# Mutating an antibody against a putative pterin-4-alpha-carbinolamine dehydratase

The binder covers a helix near the target's N-terminus, the loops flanking it and the edge of a C-terminal helix. The target is a putative pterin-4-alpha-carbinolamine dehydratase from unclassified Armatimonadota, and the binder is an antibody Fv. All structures and binding outcomes here are computed, not measured.

Target: MERRKLDPHEIETMLPTLGGWSYNGEQIRKTFKFGSYKDGLVFAVAVGQLADRMDHHPDLFIGYQRVEVGLNTHDLGGISTFDFELARQIESLV

Starting design: VH: QVQLLESGGKLVKPGGSLRLSCAASGFTLSDYSMIWIRQAPGKGLEWISYINLGGDYTIYADSLMGRFTISRDNAKNSLYLQMNSLRTEDTAVYYCARQLSSNEDEDGEPNAFQHWGQGTLVTVSS VL: DIVMTQSPLSLPVTPGEPASISCRSSQSLLFDDGYNFLEWYLQKPGQSPQLLIYLASYRLSGVPDRFSGSGSGTDFTLKISRVEAEDAGVYYCMQLLQSPFTFGGGTKVEIK

Modelled complex:
């Protein structure tokens, strides 16, 4: 997979394949909900391990029984192919 | 309910200018990318232009040769197409549309959608 | 520009029978992550176009499952398993892999 910046139309076309992700012009984002605070922490750690393996890292906000995930690629100034790949791997955790 | 309404289509002489409007209701235009598509009488569809939700990224069909400009006014919930140096081959019904988008439906399931206006006729004739 | 070629140009169909529409592109529509950037539209008589299929095979919300898209690379097919009277109209494929985005010439589906 080539690491490249996506055009806005490419982002919008692929976004529905992720299931529940949104695009706000800066990031693709999803909020994951859990039955306990502990399950959210376990999920966040697992996401961190995926991120380290790819050397590509999301923003994570851990709230009560939820984890908010935000993805973009700073050095490319937008959303990249790696943001979508990491999002797909995160979806495999749930 | 989501609606898009184009307006401004009329008879214009070659070399003239015209601005089309697309008024959005039932949704916030600033959340979506928008497109213009046209259809000459009795012919197929032709994609014209795209503008992203922030308005800072636009693309145009090569056939326009720099004569058209897409823009948006999010405060007025409206999309525009400025058409200059009009030619007889620009005669068409012009549609605005909300680009393919997604959210979750009422049941939390993924929901992909797109919406189109009804079109406005531009006639370029001597 | 990527040229999109549709066949047949006209397709008369008996209600309840299957229909198949072909779309070919002059270049591969396969994106780096395995998705084909190909859409199918229907324009019913006197109406605005409507999107049916995105990414070659994904049905838009509210599109009946009698519609299915398939194919990869340069060859794509839209199938209607059992045509209904409301399916009459002109079907277009469109690529959005690279600008300018381009439509096929259309296939008119007529109910016999």
């Amino acid at each position: 997979m080539e690491r490249r910046k996506l055009d806005p139309h490419e982002i919008e076309t692929m976004l529905p394949t992720l299931g529940g992700w949104s695009y706000n012009g800066e990031q693709i984002r999803k909020t994951f909900k859990f039955g306990s605070y502990k399950d959210g922490l376990v999920f966040a750690v697992a996401v961190g391990q995926l991120a380290d393996r790819m050397d590509h890292h999301p923003d994570l906000f851990i709230g009560y029984q939820r984890v908010e995930v935000g993805l973009n690629t700073h050095d490319l100034g937008g959303i990249s192919t790696f943001d979508f790949e990491l999002a797909r791997q995160i979806e495999s955790l749930v | 309910q989501v609606q898009l309404l184009e307006s401004g289509g009329k008879l214009v002489k070659p070399g003239g200018s015209l601005r089309l409007s697309c008024a959005a209701s039932g949704f916030t235009l600033s959340d979506y990318s928008m497109i213009w598509i046209r259809q000459a009488p009795g012919k197929g569809l032709e994609w014209i232009s795209y503008i992203n939700l922030g308005g800072d990224y636009t693309i145009y069909a090569d056939s326009l040769m720099g004569r058209f400009t897409i823009s948006r006014d999010n405060a007025k919930n409206s999309l525009y197409l400025q058409m200059n140096s009009l030619r007889t081959e620009d005669t068409a019904v012009y549609y605005c549309a909300r680009q393919l988008s997604s959210n979750e439906d009422e049941d939390g399931e993924p929901n992909a959608f797109q919406h189109w206006g009804q079109g406005t006729l531009v006639t370029v004739s001597s | 520009d990527i040229v999109m070629t549709q066949s047949p140009l006209s397709l008369p169909v008996t209600p309840g029978e299957p229909a198949s529409i072909s779309c070919r592109s002059s270049q591969s529509l396969l994106f780096d992550d395995g998705y084909n950037f190909l859409e199918w539209y229907l324009q019913k008589p006197g109406q605005s176009p409507q999107l049916l299929i995105y990414l070659a095979s994904y049905r838009l919300s509210g599109v009946p499952d009698r519609f299915s898209g398939s194919g990869s690379g340069t060859d794509f097919t839209l199938k209607i398993s059992r045509v209904e009277a409301e399916d009459a109209g002109v079907y277009y494929c469109m690529q959005l892999l690279q600008s300018p985005f381009t439509f096929g010439g259309g296939t008119k589906v007529e109910i016999k």

Binder residues are marked HC (heavy chain) or LC (light chain) and numbered sequentially along each chain. Unmarked residues are the target's. Each trial mutates the working design, the best so far.

## HC L100I/P110L, LC F37K/L96V

In CDR-H3, HC Leu100 grazes Glu12 and Thr13, and HC Pro110 meets Gly19. LC Phe37 (CDR-L1) covers Glu10, Thr13 and Met14, while LC Leu96 (CDR-L3) touches Thr13 and makes a backbone hydrogen bond to His9. Is the variant predicted to bind more tightly?

No, far more weakly, with no reliable pose. Burying lysine in place of an aromatic ring may contribute.

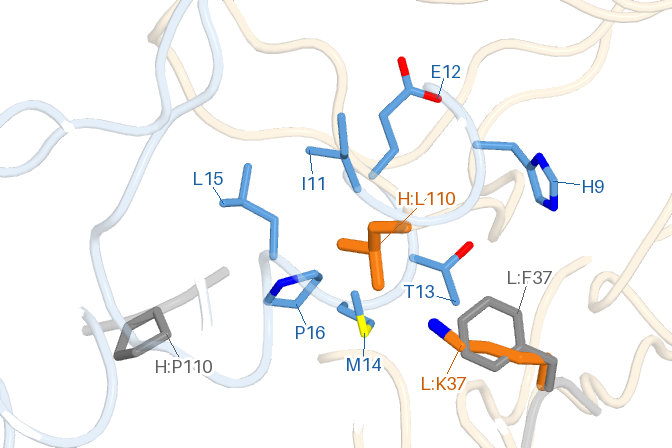
LC F37K and HC P110L overlaid on the earlier pose near His9, Thr13 and Met14, with old side chains gray, new ones orange and target residues blue. Only one of the repeated predictions is pictured each time, with dashes for its possible hydrogen bonds; a bond that most other predictions lack is treated as absent in the text.

## HC L100I, LC G34I

HC Leu100 only skims the helix, and LC Gly34 (CDR-L1) has no steady contact. Does predicted binding strengthen or weaken?

It strengthens, and this becomes the working design. HC Ile100 packs against Pro16, LC Ile34 brushes Met1 and Arg88, and LC Tyr35 gains a hydrogen bond to Thr17. Better nonpolar packing may outweigh two lost CDR-L1 salt bridges.

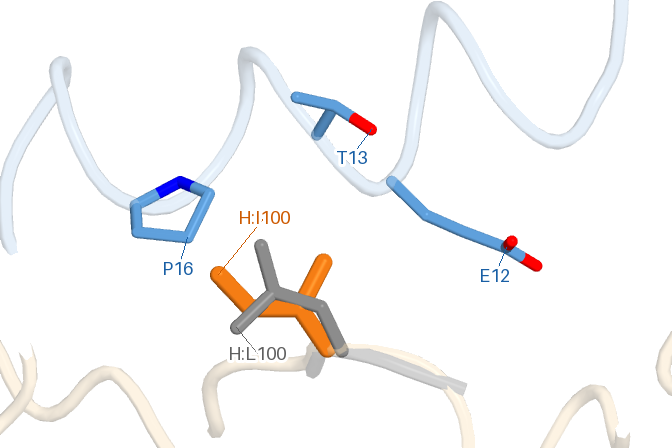
HC L100I beside Glu12, Thr13 and Pro16.

## HC Y50H/E104S, LC Y35T/L55I

HC Tyr50 (CDR-H2) lies against Pro8 and His9, hydrogen-bonding to Glu12 and the His9 backbone. HC Glu104 (CDR-H3) skims the Gly20 region. LC Tyr35 contacts Met14 and Thr17, and LC Leu55 (CDR-L2) touches Thr13. Is this a predicted downgrade?

Yes. LC Ile55 shifts to Thr17, while HC His50 and LC Thr35 lose the tyrosines' hydrogen bonds, probably for lack of reach.

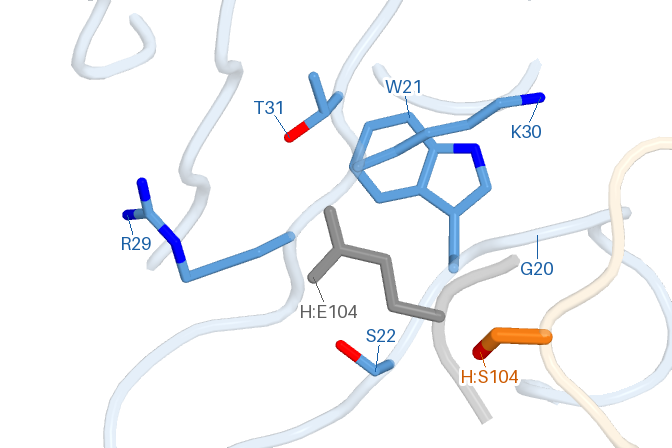
HC E104S near Gly20, Trp21 and Ser22.

## HC S33W/S102G/E106V, LC Y58V

HC Ser33 (CDR-H1) hydrogen-bonds to Glu12. In CDR-H3, HC Ser102 touches Pro16 and bonds to the Trp21 backbone, while HC Glu106 is free. LC Tyr58 (CDR-L2) rests on Thr17. Should binding be better or worse?

Much worse, by prediction, and no dependable pose emerges. Both serine hydroxyls go, and tryptophan may crowd Glu12.

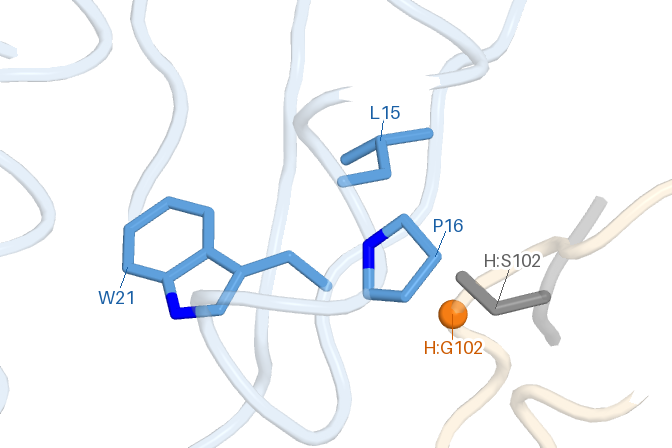
HC S102G near Leu15, Pro16 and Trp21.

## HC S101Y/D105F, LC D32E/Y54L

In CDR-H3, HC Ser101 grazes Pro16 and HC Asp105 is free. LC Asp32 (CDR-L1) touches Met1 and Thr81, and framework LC Tyr54 meets Pro16. Is tighter binding expected?

No, weaker. HC Tyr101 gains packing on Leu15 and Pro16, and LC Glu32 pairs with Arg4 but nears the like-charged Glu2. HC Tyr50 loses its bond to His9, so the gains may cost fit elsewhere.

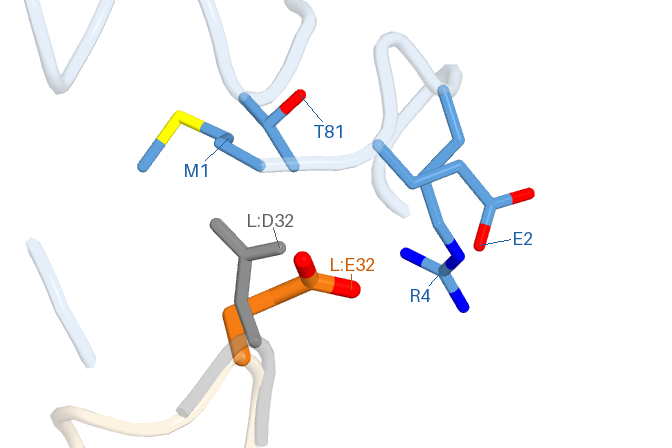
LC D32E among Met1, Glu2, Arg4 and Thr81.

## HC S101W/E104W, LC I34W/F37H

HC Ser101, HC Glu104 and LC Ile34 touch the target lightly, whereas LC Phe37 sits firmly on the helix. Which way does predicted binding move?

It weakens sharply, leaving no credible pose. Three tryptophans may be too bulky, and histidine makes a nonpolar contact more polar.

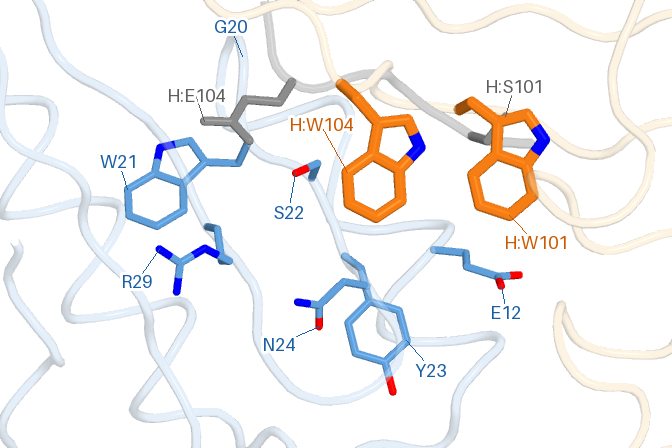
HC E104W/S101W near Glu12, Gly20, Trp21 and Arg29.

## LC Y35L/L55F

LC Tyr35 covers Met14 and hydrogen-bonds to Thr17, while LC Leu55 meets Thr13. Should we expect a downgrade?

Yes, a large one, without a trustworthy pose. Both replacements are hydrophobic, suggesting that shape or the lost hydroxyl matters here.

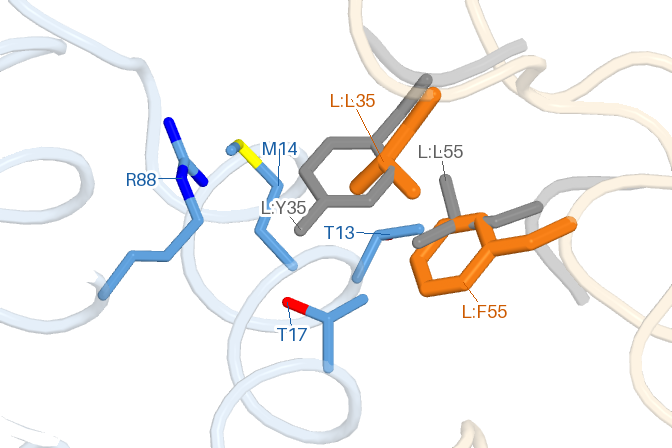
LC L55F/Y35L around Thr13, Met14 and Thr17.

## HC S101T, LC Y58N

HC Ser101 brushes Pro16, and LC Tyr58 leans on Thr17. Would the modelled binding be better or worse?

Neither; it is similar, and the working design stays. Both new residues lack steady contacts, and hydrogen bonds to Trp21 and Thr17 disappear, suggesting that these contacts are dispensable.

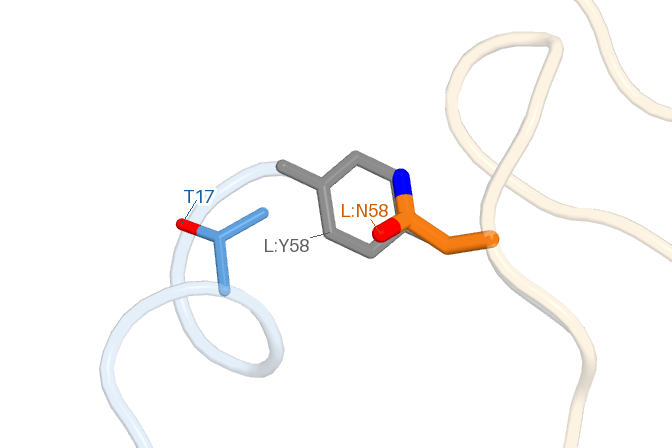
LC Y58N beside Thr17.

## HC L53Q/S102W/N103V/E104Q

HC Leu53 (CDR-H2) meets Tyr23. HC Ser102 contacts Pro16 and Trp21, while HC Asn103 and HC Glu104 skim Gly20 through Ser22. Does the variant bind more tightly in the prediction?

No, far more weakly. HC Gln53 bonds to Glu12 and HC Trp102 packs against Leu15 and Trp21, but HC Tyr50 loses its His9 bond. The added bulk may displace the heavy chain.

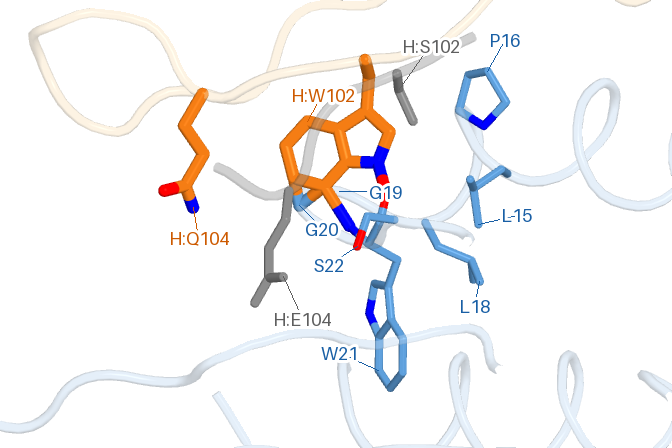
HC S102W/E104Q near Leu15, Pro16, Gly20 and Trp21.

## HC Y50R/Q99S/N103Y, LC Y54N

HC Tyr50 engages Pro8, His9 and Glu12, and HC Gln99 (CDR-H3) meets Glu12. HC Asn103 skims the Gly20 loop, and LC Tyr54 covers Pro16. Is binding predicted to strengthen or weaken?

It weakens greatly. HC Arg50 forms a salt bridge with Glu12, and LC Asn54 bonds to the Thr13 backbone. These polar links apparently cannot replace aromatic packing on the two prolines.

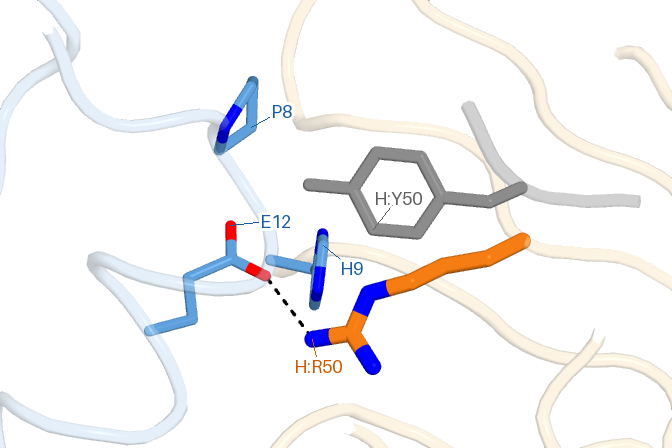
HC Y50R beside Pro8, His9 and Glu12.

## HC N52G/G108F, LC Y58V

HC Asn52 (CDR-H2) touches Pro8, HC Gly108 (CDR-H3) is free, and LC Tyr58 meets Thr17. Does this count as a computed downgrade?

Yes, a severe one, with no reliable pose. Adding one glycine and removing another could reshape the loops, though no contacts confirm this.

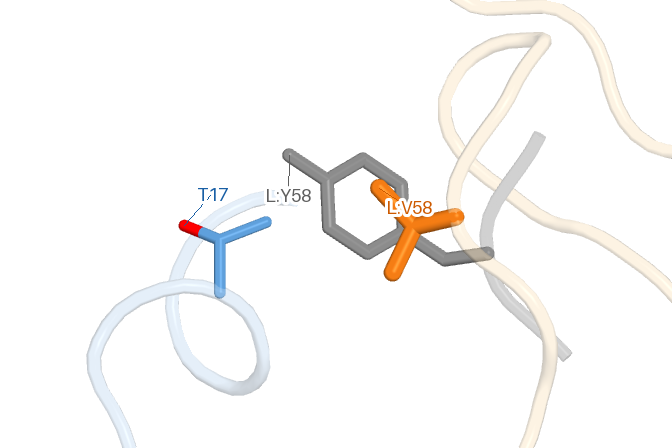
LC Y58V next to Thr17.

## HC S33R/S102V, LC L55S

HC Ser33 bonds to Glu12, HC Ser102 contacts Pro16 and Trp21, and LC Leu55 meets Thr13. Is the binder expected to fare better or worse?

Far worse, and its placement is uncertain. Arginine complements Glu12 in charge but may not fit a serine's space.

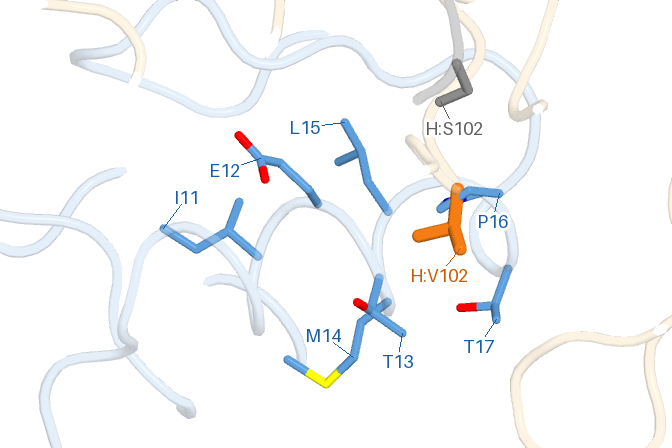
HC S102V overlaid on the earlier pose near Glu12, Leu15 and Pro16.

## HC L53G/I100L, LC F101Y

HC Leu53 meets Tyr23, HC Ile100 meets Pro16, and LC Phe101 (CDR-L3) rests on His9. Is predicted binding tighter?

No, much weaker. HC Leu100 and LC Tyr101 keep those partners, but HC Gly53 loses Tyr23, and its neighbors let go of Pro8. A loosened CDR-H2 is a plausible cause.

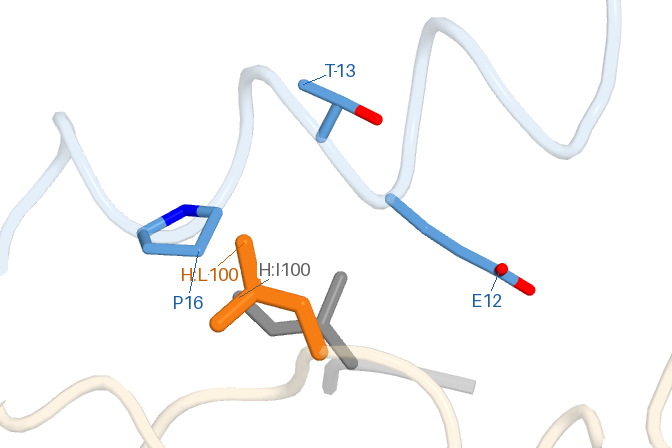
HC I100L beside Glu12, Thr13 and Pro16.

## HC P110E/A112V, LC F31L

In CDR-H3, HC Pro110 touches Gly19 and HC Ala112 touches Pro16. LC Phe31 (CDR-L1) spans Arg4, Leu6, Glu10 and Met14. Does modelled binding strengthen or weaken?

It strengthens, and all three mutations carry forward. HC Glu110 adds a hydrogen bond to the Gly20 backbone, and HC Val112 offers Pro16 more nonpolar surface. Either may help. LC Leu31 keeps only Arg4 and Glu10, while LC Asp32 regains its Arg4 salt bridge.

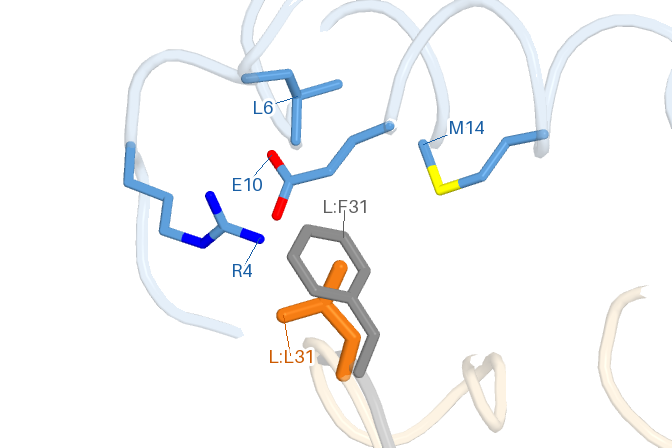
LC F31L among Arg4, Leu6, Glu10 and Met14.

## HC E110P, LC L31F/F101Y

HC Glu110 engages Gly19 and Gly20, LC Leu31 touches Arg4 and Glu10, and LC Phe101 meets His9. Is a downgrade predicted?

Yes. LC Phe31 recovers its broad packing and LC Tyr101 bonds to His9, but HC Pro110 loses the Gly20 bond and HC Tyr50 its His9 bond. Those backbone bonds may be worth more.

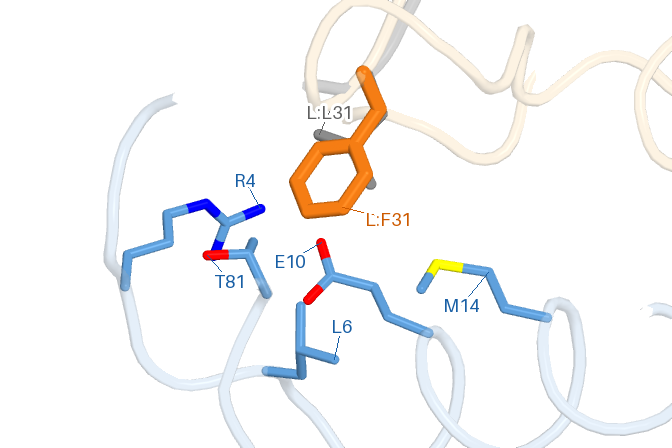
LC L31F near Arg4, Leu6, Glu10 and Met14.

## HC N52S, LC D32S/D33N/L96N

HC Asn52 touches Pro8. In CDR-L1, LC Asp32 pairs with Arg4 and touches Thr81, while LC Asp33 is free. LC Leu96 packs on and bonds to His9. Should predicted binding be better or worse?

Better, making this the working design. HC Ser52 keeps Pro8, and LC Asn96 keeps the backbone bond to His9. The Arg4 salt bridge goes, and the contacts do not explain the gain. Shedding two negative charges near an acidic helix may help.

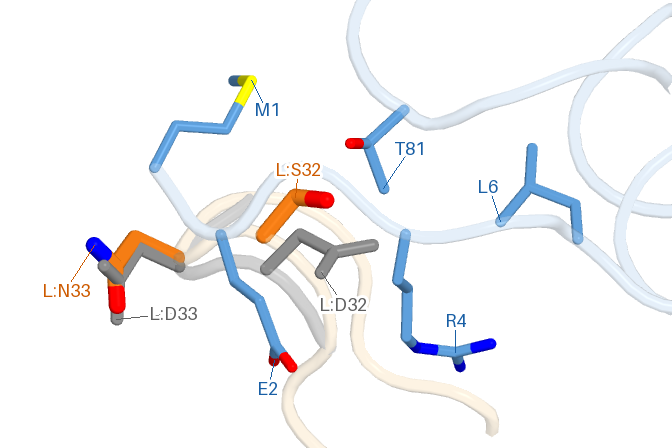
LC D32S/D33N near Met1, Glu2, Arg4 and Thr81.

## HC Y50L/S102V, LC E39Q/F101I

HC Tyr50 bonds to His9 and Glu12, HC Ser102 meets Pro16, LC Glu39 (CDR-L1) has no steady contact, and LC Phe101 meets His9. Is tighter binding expected?

No, far weaker, with no dependable pose. Removing both rings around His9 is a likely contributor.

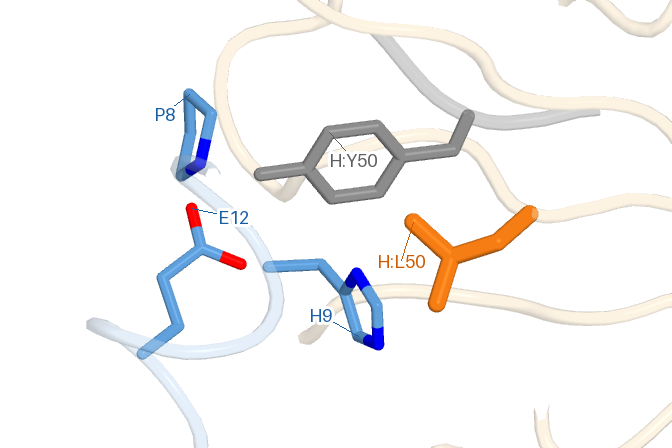
HC Y50L near Pro8, His9 and Glu12.

## What this target wants

The best design carries HC N52S/L100I/P110E/A112V and LC F31L/D32S/D33N/G34I/L96N. It has a confidently modelled interface and is predicted to bind far better than the starting design.

Final design: VH: QVQLLESGGKLVKPGGSLRLSCAASGFTLSDYSMIWIRQAPGKGLEWISYISLGGDYTIYADSLMGRFTISRDNAKNSLYLQMNSLRTEDTAVYYCARQISSNEDEDGEENVFQHWGQGTLVTVSS VL: DIVMTQSPLSLPVTPGEPASISCRSSQSLLLSNIYNFLEWYLQKPGQSPQLLIYLASYRLSGVPDRFSGSGSGTDFTLKISRVEAEDAGVYYCMQNLQSPFTFGGGTKVEIK

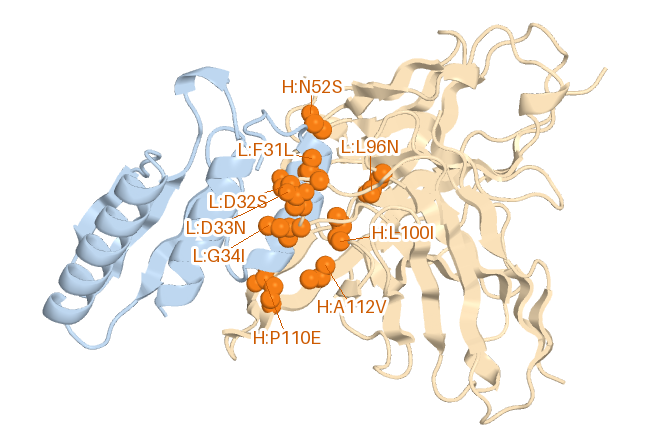
The whole final complex, with the target pale blue, the binder pale orange and mutated side chains as orange spheres.

Because mutations came in groups, each position's role is inferred. Around His9 and Glu12, the predictions favor HC Tyr50 for its ring and hydroxyl, a small hydrogen-bonding HC Ser33, and LC Phe101. Along Thr13 and Met14, they favor the nonpolar surfaces of LC Phe37, LC Tyr35 and LC Leu55. Pro16 suits compact HC Ser102 and HC Val112 alongside LC Tyr54. At the edges, HC Leu53 covers Tyr23 and HC Glu110 reaches the Gly20 backbone.

The predictions disfavor bulky replacements for those two serines, loss of the central aromatic rings, and new glycines in CDR-H2. CDR-L1 appears to do well without its salt bridges, and a new salt bridge or hydrogen bond seems poor compensation for disturbing the fit along the helix.